Editing an antibody against a Gorganvirus phage protein

The target was a phage protein from Gorganvirus, possibly a single domain of it: MLIDLNDYESVLLKDATEAELEEAKVYLKTKIDIIRLQLEIDGKENIKWYSDAQYARIKTSEQLMFVDNRLKEIRRAHNEECSKRKKVKDYLIAHLKSIITEDEFNKLLDEANK

The starting antibody Fv, with heavy (H:) and light (L:) chains each numbered sequentially, was: VH: EVQLQQSGAELVKPGASVKLSCTASGFSFLVYNMHWVKQRPEQGLEWIGRIDAFIGLIKYDPKFQGKATITADTSSNTAYLQLSSLTSEDTAVYYCARLRYDSYWGQGTTLTVSS VL: DIVLTQSQKFMSTSVGDRVSVTCKASQNVGSYLAWYQQKPGQSPKALIYSASNRASGVPDRFTGSGSGTDFTLTISNVQSEDLAEYFCQQYYGEVWTFGGGTKLEIK

Predicted starting complex, target first:
């Protein structure tokens, strides 16, 4: 899905995947760069156009902020899940070591690393 | 204050082309994407496509590729829909719209394709 | 393409009633769903965006609900001016699509 982000509220981003958000980020960064270039080239000869283009830059930057914030939320949740899985893994390893010998554990570890 | 003013009704012959216009006031096409929608009484609403006029990015429904051409003139704050190789299937009301949160629609342009 | 199905083409009701218009998507669209009202001879008007948020100036008697594939527009305390056709519309996909419409008649 290409996210069509003329909506500056974050409600649209709740259901977006990390991949869709990364695609939106590239699009929004590119759009901001193009707006900045056109503002530099055209200057202020058309005051209404220049004003509208500055507003477009500000709104596009706002949309990029919402995308970045949503990406941070997804990544934070992933890191928290990984930390929880590590705790479960550490507990299971400790428990396994309490019921088998070190040689038996090392054999299992060697098999897992193949 | 937000208005979308569309061009007047068109009566055209099969095989011709037509270019419909939509001029915005109260907001700029530099900020908002513009959409075109086709409406026929028995077929309902069909999304034709949209344009991001600032970067020239256009998206069409594949059903309208080759039939419809969406353009914009940001200096006049006007979007255009060109329809080519007209047939009776193109007889419809065509809307331009700023969609999503607070949607705004033009008044519609009736296109009649008749021998 | 994401197909939106409004199973009821016509509905008839009376002033003061409560009616529900349904919309089913052929795939998960999250909450990227809008509802539009079109009165006879008029352009469409947005009622609901993001599945459940009322557009500016829309009366409280219009409520949207659902997510994913099943969506409902509920009109409480129906008024005579609610005579219209109601469309759902998804904006999740690259190609935006509309439901087939539900015509509401008021007796």
């Amino acid at each position: 899905m290409l996210i069509d982000l003329n909506d500056y509220e974050s409600v649209l981003l709740k259901d977006a995947t990390e991949a869709e958000l990364e695609e939106a980020k590239v699009y929004l960064k590119t759009k901001i760069d193009i707006i900045r270039l056109q503002l530099e080239i055209d200057g202020k000869e058309n005051i209404k156009w220049y004003s509208d283009a500055q507003y477009a830059r500000i709104k596009t930057s706002e949309q990029l902020m919402f995308v970045d914030n949503r990406l941070k939320e997804i990544r934070r949740a992933h890191n928290e899940e990984c930390s929880k899985r590590k705790k479960v893994k550490d507990y299971l390893i400790a428990h396994l070591k309490s019921i088998i010998t070190e040689d038996e554990f090392n054999k299992l570890l060697d098999e897992a690393n193949k | 204050e937000v208005q979308l003013q569309q061009s007047g009704a068109e009566l055209v012959k099969p095989g011709a082309s037509v270019k419909l216009s939509c001029t915005a006031s109260g907001f700029s096409f530099l900020v908002y994407n513009m959409h075109w929608v086709k409406q026929r009484p028995e077929q309902g609403l069909e999304w034709i496509g949209r344009i991001d006029a600032f970067i020239g990015l256009i998206k069409y429904d594949p059903k309208f590729q080759g039939k419809a051409t969406i353009t914009a003139d940001t200096s006049s704050n006007t979007a255009y829909l060109q329809l080519s190789s007209l047939t009776s299937e193109d007889t419809a009301v065509y809307y331009c719209a700023r969609l999503r949160y607070d949607s705004y629609w033009g008044q519609g342009t009736t296109l009649t394709v008749s021998s | 393409d994401i197909v939106l199905t409004q199973s009821q083409k016509f509905m008839s009701t009376s002033v003061g009633d409560r009616v529900s218009v349904t919309c089913k998507a052929s795939q998960n669209v999250g909450s990227y769903l809008a509802w539009y009202q079109q009165k006879p001879g008029q352009s469409p008007k947005a009622l609901i965006y993001s599945a459940s948020n009322r557009a500016s100036g829309v009366p409280d008697r219009f409520t949207g609900s659902g997510s994913g594939t099943d969506f409902t527009l509920t009109i409480s305390n129906v008024q005579s001016e609610d005579l219209a056709e109601y469309f759902c519309q998804q904006y999740y996909g690259e190609v935006w699509t509309f439901g087939g419409g539900t015509k509401l008649e008021i007796k």

All structures and effects on binding were computed rather than measured.

Introduced into the starting design, the first candidate's edits, H:R50N+L:Y92L, produced a predicted loss in binding to the target. H:R50, in CDR-H2, had formed a salt bridge with the target's D4, and L:Y92, in CDR-L3, had rested against its M1. The variant could not be placed reliably, so its contacts were unknown. Removing the charge pair may have mattered, but the edits were not tested separately. The start remained the working design.

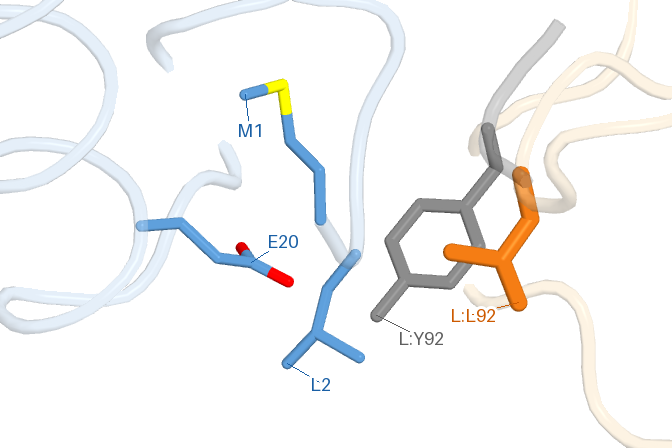
L:Y92L near target M1, L2 and E20, with the old side chain gray, the new one orange and target residues blue. Only one of the repeated predictions is pictured each time, with dashes for its possible hydrogen bonds; the text goes by what most predictions agree on, which may be fewer bonds.

The complex between the target and the H:S28T+H:V31L+H:F54A+H:L57D variant was predicted to bind more tightly than the working design. In CDR-H1, H:T28 moved from target D52 to Y55, while the longer H:L31 kept valine's contacts with Y55 and A56 and also reached K59. In CDR-H2, phenylalanine had lain against I35, Q38, A53 and A56, whereas the small H:A54 met K31 and I35. H:D57 stayed against Y27. The backbone of H:L30 also gained a hydrogen bond to K31, suggesting that the loops had settled differently against the target's helices. No single edit could take the credit, and all four were carried forward.

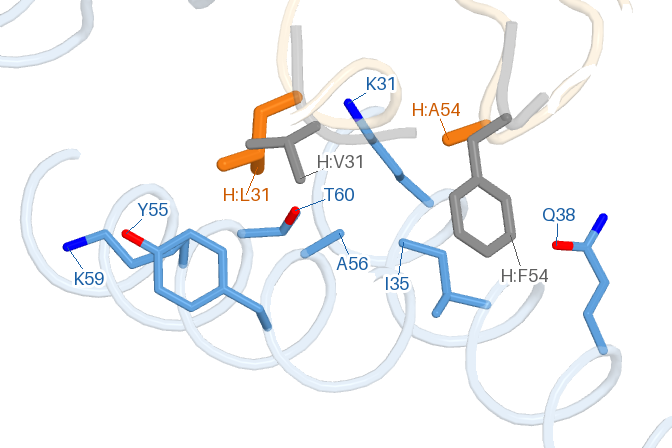
H:V31L and H:F54A with target K31, I35, Q38, Y55, A56 and K59.

For H:L30Y+H:L31M+H:Y101N+L:Y91W, predicted binding to the target was lower. H:Y30 added contacts with W49 and D52 and a hydrogen bond to Q38, but lost the backbone bond to K31. H:M31 kept leucine's partners. In the CDR3 loops, H:Y101 had leaned on D7 and S10, while asparagine only grazed E9, and L:W91 found new contacts with I3 and L12. The added contacts apparently did not make up for the lost ones, and the candidate was dropped.

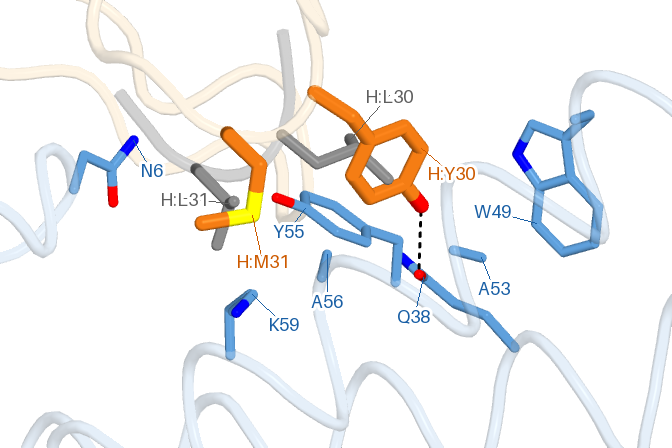
H:L31M and H:L30Y with target Q38, W49, A53, Y55, A56 and K59.

Introduced into the working design, H:L31K+H:N33L produced a large predicted loss in binding. Lysine at H:31 gave up Y55 and A56 and touched only K59, a residue of like charge. H:N33, also in CDR-H1, had hydrogen-bonded to N6 through both side chain and backbone. Leucine, whose side chain cannot form such bonds, merely brushed D4 and Y27. Either change could have been costly, and neither was kept.

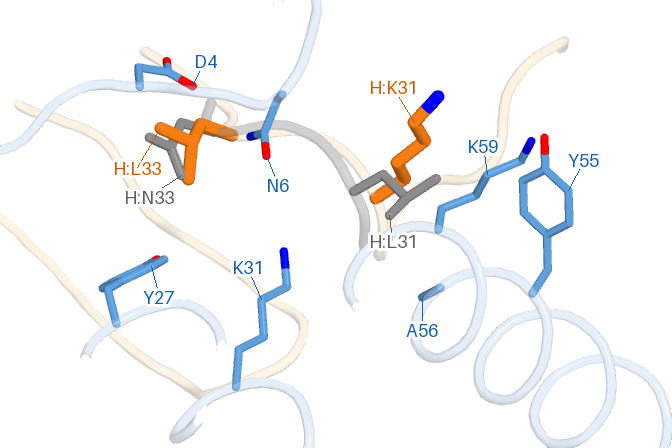
H:L31K and H:N33L with target D4, N6, Y27, Y55, A56 and K59.

The H:F29L+L:N53S variant was expected to form a tighter complex than the working design. Neither position, in CDR-H1 and CDR-L2 respectively, touched the target consistently before or after, so direct contacts did not explain the gain. Nearby, H:T28 and H:L30 shifted onto D52, leaving Y55 and A56 respectively, and the backbone of H:L31 gained a hydrogen bond to K31. The smaller residue at H:29 may have let the loop reseat, though its effect was not isolated. Both edits joined the working design.

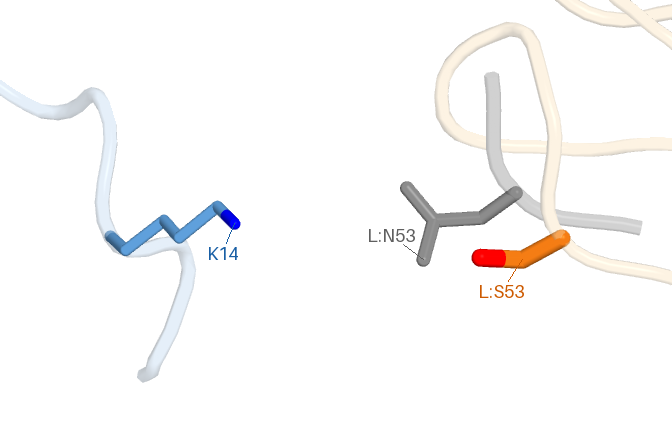
L:N53S with target K14.

For H:T28Q+H:N33Y+H:R100L+L:G93W, computed binding was much lower. H:Q28 extended from D52 to Y55, and L:W93 reached M1 and E23 where glycine had only skimmed L2. However, H:Y33 lost asparagine's hydrogen bond to N6 and made only glancing contacts. H:R100, in CDR-H3, had formed a salt bridge and a hydrogen bond with D4, whereas leucine lay against L12 instead. Losing polar partners for the target's N-terminal loop was a plausible cause, and the working design was unchanged.

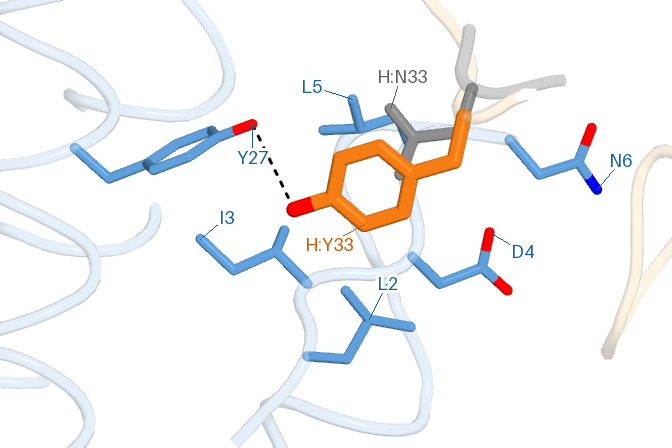
H:N33Y with target L2, I3, D4, L5, N6 and Y27.

Added to the working design, H:L30F+H:L31K+L:S50R+L:E94I led to a predicted loss in binding. H:F30 kept leucine's packing and added A56, and this time H:K31 retained Y55, A56 and K59. Yet both positions lost their backbone hydrogen bonds to target K31, and H:31 lost another to N6. L:R50 newly reached V11, and L:I94 traded a hydrogen bond to M1 for a backbone bond and packing with L2. The light-chain gains may have been outweighed by a less well seated CDR-H1, and the edits were set aside.

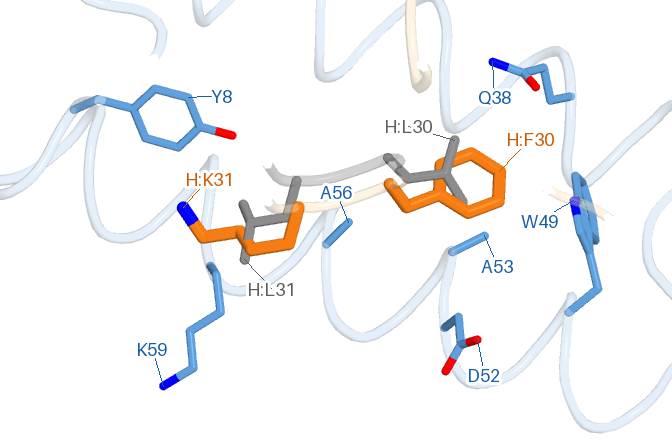
H:L31K and H:L30F with target W49, D52, A53, A56 and K59.

With H:L30I, the complex was predicted to bind more tightly than the working design. Isoleucine preserved the backbone bond to K31 and the contacts with W49, D52 and A53, and added I35 and A56. It branches closer to the backbone than leucine does, which probably suited this largely nonpolar patch between helices. Elsewhere, H:H35 gained a hydrogen bond to D4 and H:Y32 met N6, while H:N33 moved toward D4, losing its side-chain bond to N6. The gain belonged to this one edit, which was carried forward.

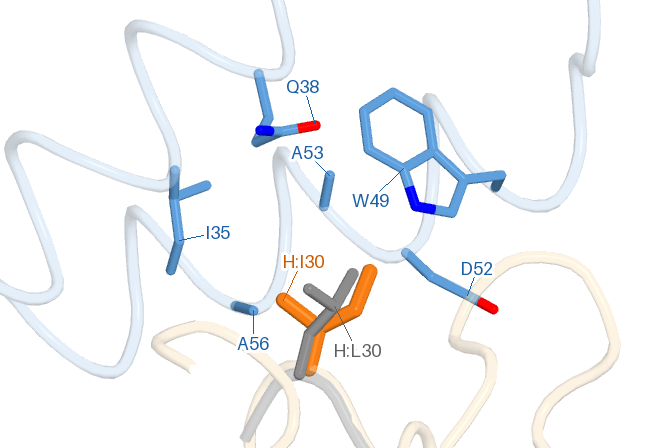
H:L30I with target I35, W49, D52, A53 and A56.

For H:L99K, predicted binding was lower. The backbone of H:L99, in CDR-H3, had hydrogen-bonded to N6, but lysine made only faint contact with D4 and N6. Although the target is acidic here, the added positive charge found no salt bridge, and the one between H:R100 and D7 disappeared. Leucine may have helped hold the loop in shape, and it was retained.

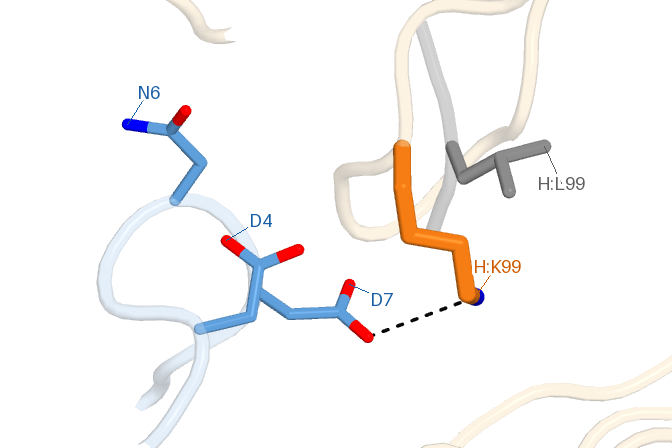
H:L99K with target D4, N6 and D7.

Introduced into the working design, H:T28S+H:I30L, which restored two starting residues, produced a predicted loss in binding. Serine touched D52 just as threonine had. Leucine kept W49, A53 and the bond to K31 but let go of I35, D52 and A56, and the hydrogen bonds from H:H35 to D4 and from H:R50 to I3 vanished. This agreed with the earlier preference for isoleucine, although serine may have contributed. H:T28 and H:I30 stayed.

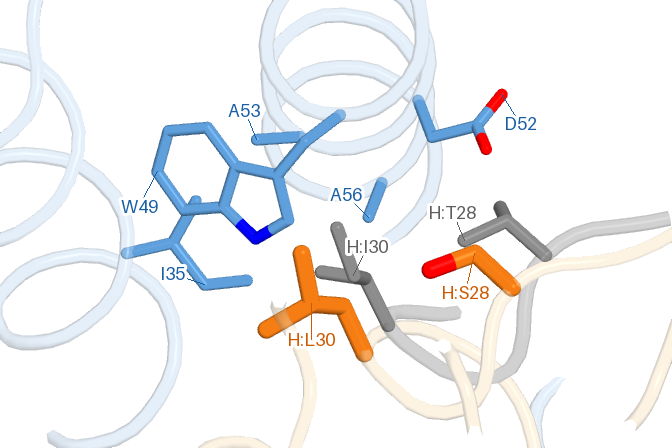
H:I30L and H:T28S with target I35, W49, D52, A53 and A56.

The H:N33V+H:A54N+H:R100T+L:S31H variant was predicted to bind far less tightly than the working design. The replaced residues had been spread across the interface: H:N33 at D4 and N6, H:A54 at K31 and I35, H:R100 at D7, and L:S31, in CDR-L1, hydrogen-bonded to D15. No dependable model of the complex emerged, so the loss could not be traced to a particular contact, and the candidate was discarded.

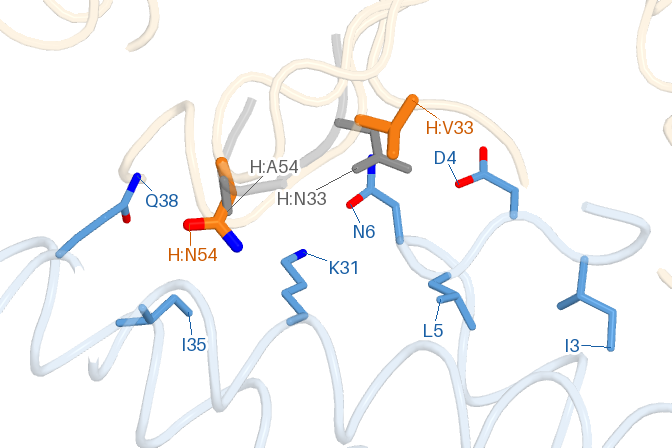
H:N33V and H:A54N with target D4, N6, K31 and I35.

For H:R100T alone, computed binding was about steady. Threonine lost the salt bridge and hardly reached D7, but L:Y32 gained contact with V11 and a hydrogen bond to the backbone of A16, and L:Y49 met S10. These may have compensated, or the salt bridge may have been worth little. This edit by itself was therefore unlikely to explain the previous candidate's large loss. With no clear gain, arginine remained.

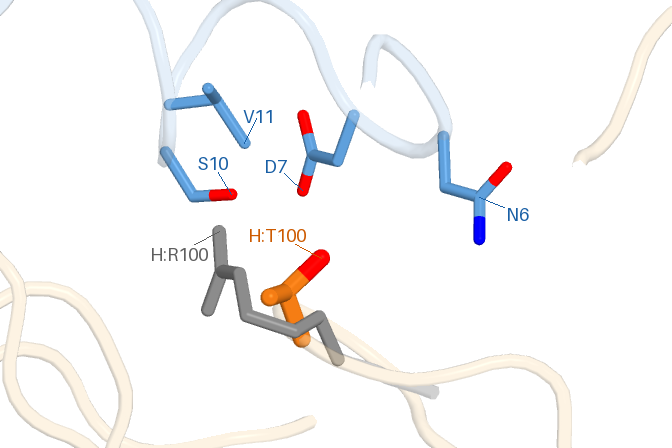
H:R100T with target N6, D7, S10 and V11.

Placed in the working design, H:R50Y+H:L99Q produced a predicted drop in binding. H:R50 had by now come to lie against L2 and hydrogen-bond to the backbone of I3, whereas tyrosine scarcely touched M1. H:Q99, like lysine before it, lost the backbone bond to N6. The H:H35 bond to D4 and the H:R100 salt bridge also went. New hydrogen bonds from H:D57 to Y27 and L:Y92 to E20 apparently could not offset this looser hold on the N-terminal loop, and neither edit was adopted.

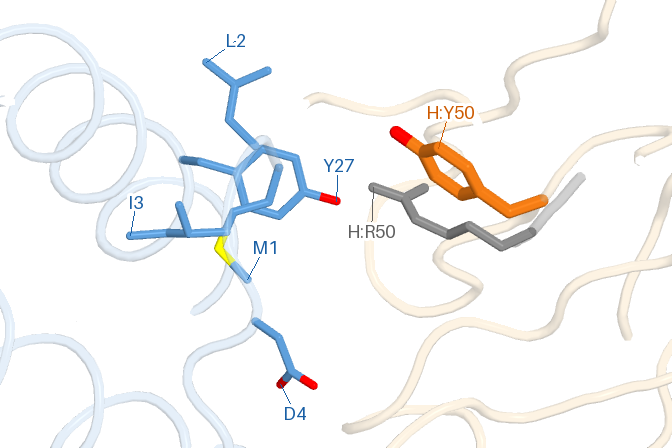
H:R50Y with target M1, L2, I3 and D4.

The complex with the H:A54Y variant was predicted to be much weaker than that of the working design. Alanine had sat against K31 and I35, and with tyrosine no reliable arrangement was found. Crowding against that helix was a reasonable guess, but the starting design had accommodated phenylalanine here. The trouble may therefore have come from the extra hydroxyl, or from a large ring no longer fitting among the edited loops. Alanine was kept.

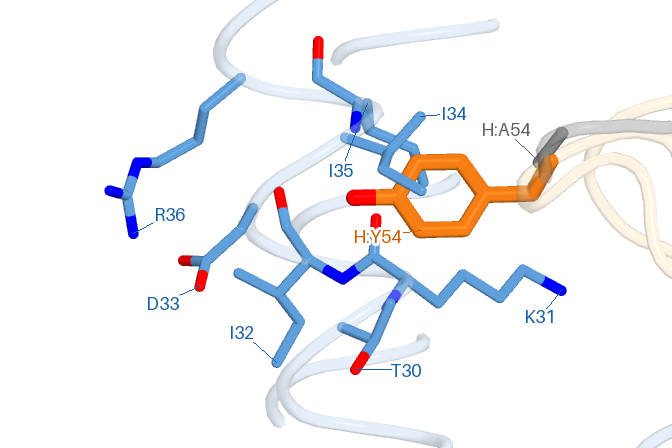
H:A54Y laid onto the working design's pose, with target residues T30 to R36, including K31 and I35.

For H:L99Y+L:S31L+L:Y49K+L:S50T, predicted binding was lower. H:Y99 lost the backbone bond to N6, and L:L31, lacking serine's hydroxyl, lost the bond to D15. The framework position L:49 and its neighbor L:50 had no consistent target contact before or after. H:N33 and H:R100 picked up hydrogen bonds to N6, but H:H35 lost its bond to D4. The result fitted the other replacements of H:L99, without isolating that edit, and the candidate was not kept.

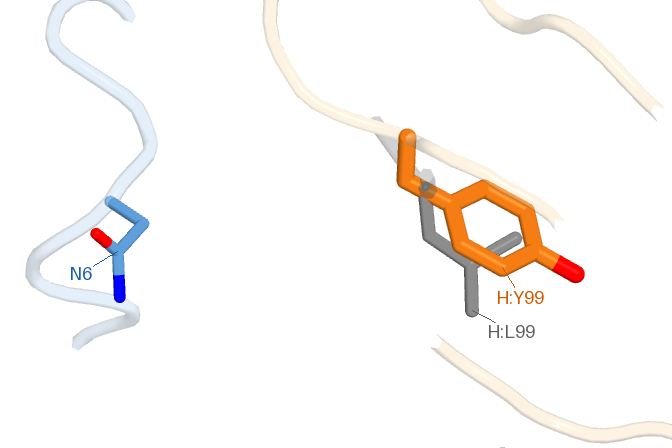
H:L99Y with target N6.

The best design overall was thus the one reached with H:L30I, carrying H:S28T+H:F29L+H:L30I+H:V31L+H:F54A+H:L57D+L:N53S. It was predicted to bind far better than the start, with moderate confidence in the modelled interface.

Its sequence was: VH: EVQLQQSGAELVKPGASVKLSCTASGFTLILYNMHWVKQRPEQGLEWIGRIDAAIGDIKYDPKFQGKATITADTSSNTAYLQLSSLTSEDTAVYYCARLRYDSYWGQGTTLTVSS VL: DIVLTQSQKFMSTSVGDRVSVTCKASQNVGSYLAWYQQKPGQSPKALIYSASSRASGVPDRFTGSGSGTDFTLTISNVQSEDLAEYFCQQYYGEVWTFGGGTKLEIK

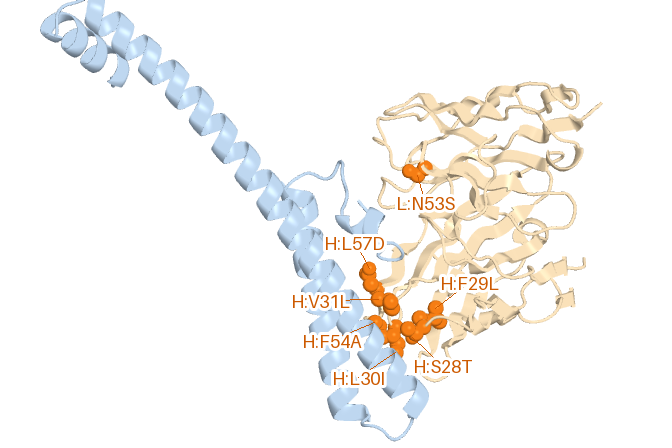
The whole final complex, with the target pale blue, the binder pale orange and side chains that differ from the start shown as orange spheres.

Taken together, the predictions favored a binder that met the target's helices with compact nonpolar side chains and its N-terminal loop mainly with hydrogen bonds. On the helices, the clearest preference was isoleucine at H:30, against I35, W49, D52, A53 and A56. Leucine at H:31 covered Y55, A56 and K59, and both residues bonded to K31 through their backbones. Alanine at H:54 fitted beside K31 and I35, supported by the unedited H:D52, which paired with K31 and Y27, and the hydrophobic H:I55.

Along the N-terminal loop, the predictions favored keeping H:N33 and H:H35 at D4 and N6, H:R50 at L2 and I3, and leucine at H:99, whose backbone bonded to N6. L:S31 supplied a hydroxyl for D15, while the H:R100 salt bridge to D7 appeared dispensable. The clearest edits to avoid were tyrosine at H:54 and lysine at H:99, each unfavorable alone. Aromatics at H:30, lysine at H:31 and replacements of H:N33 or H:R50 also fared poorly, though only in combinations. Extra contacts from larger side chains generally did not pay when the heavy chain's hydrogen bonds to K31 or N6 were lost.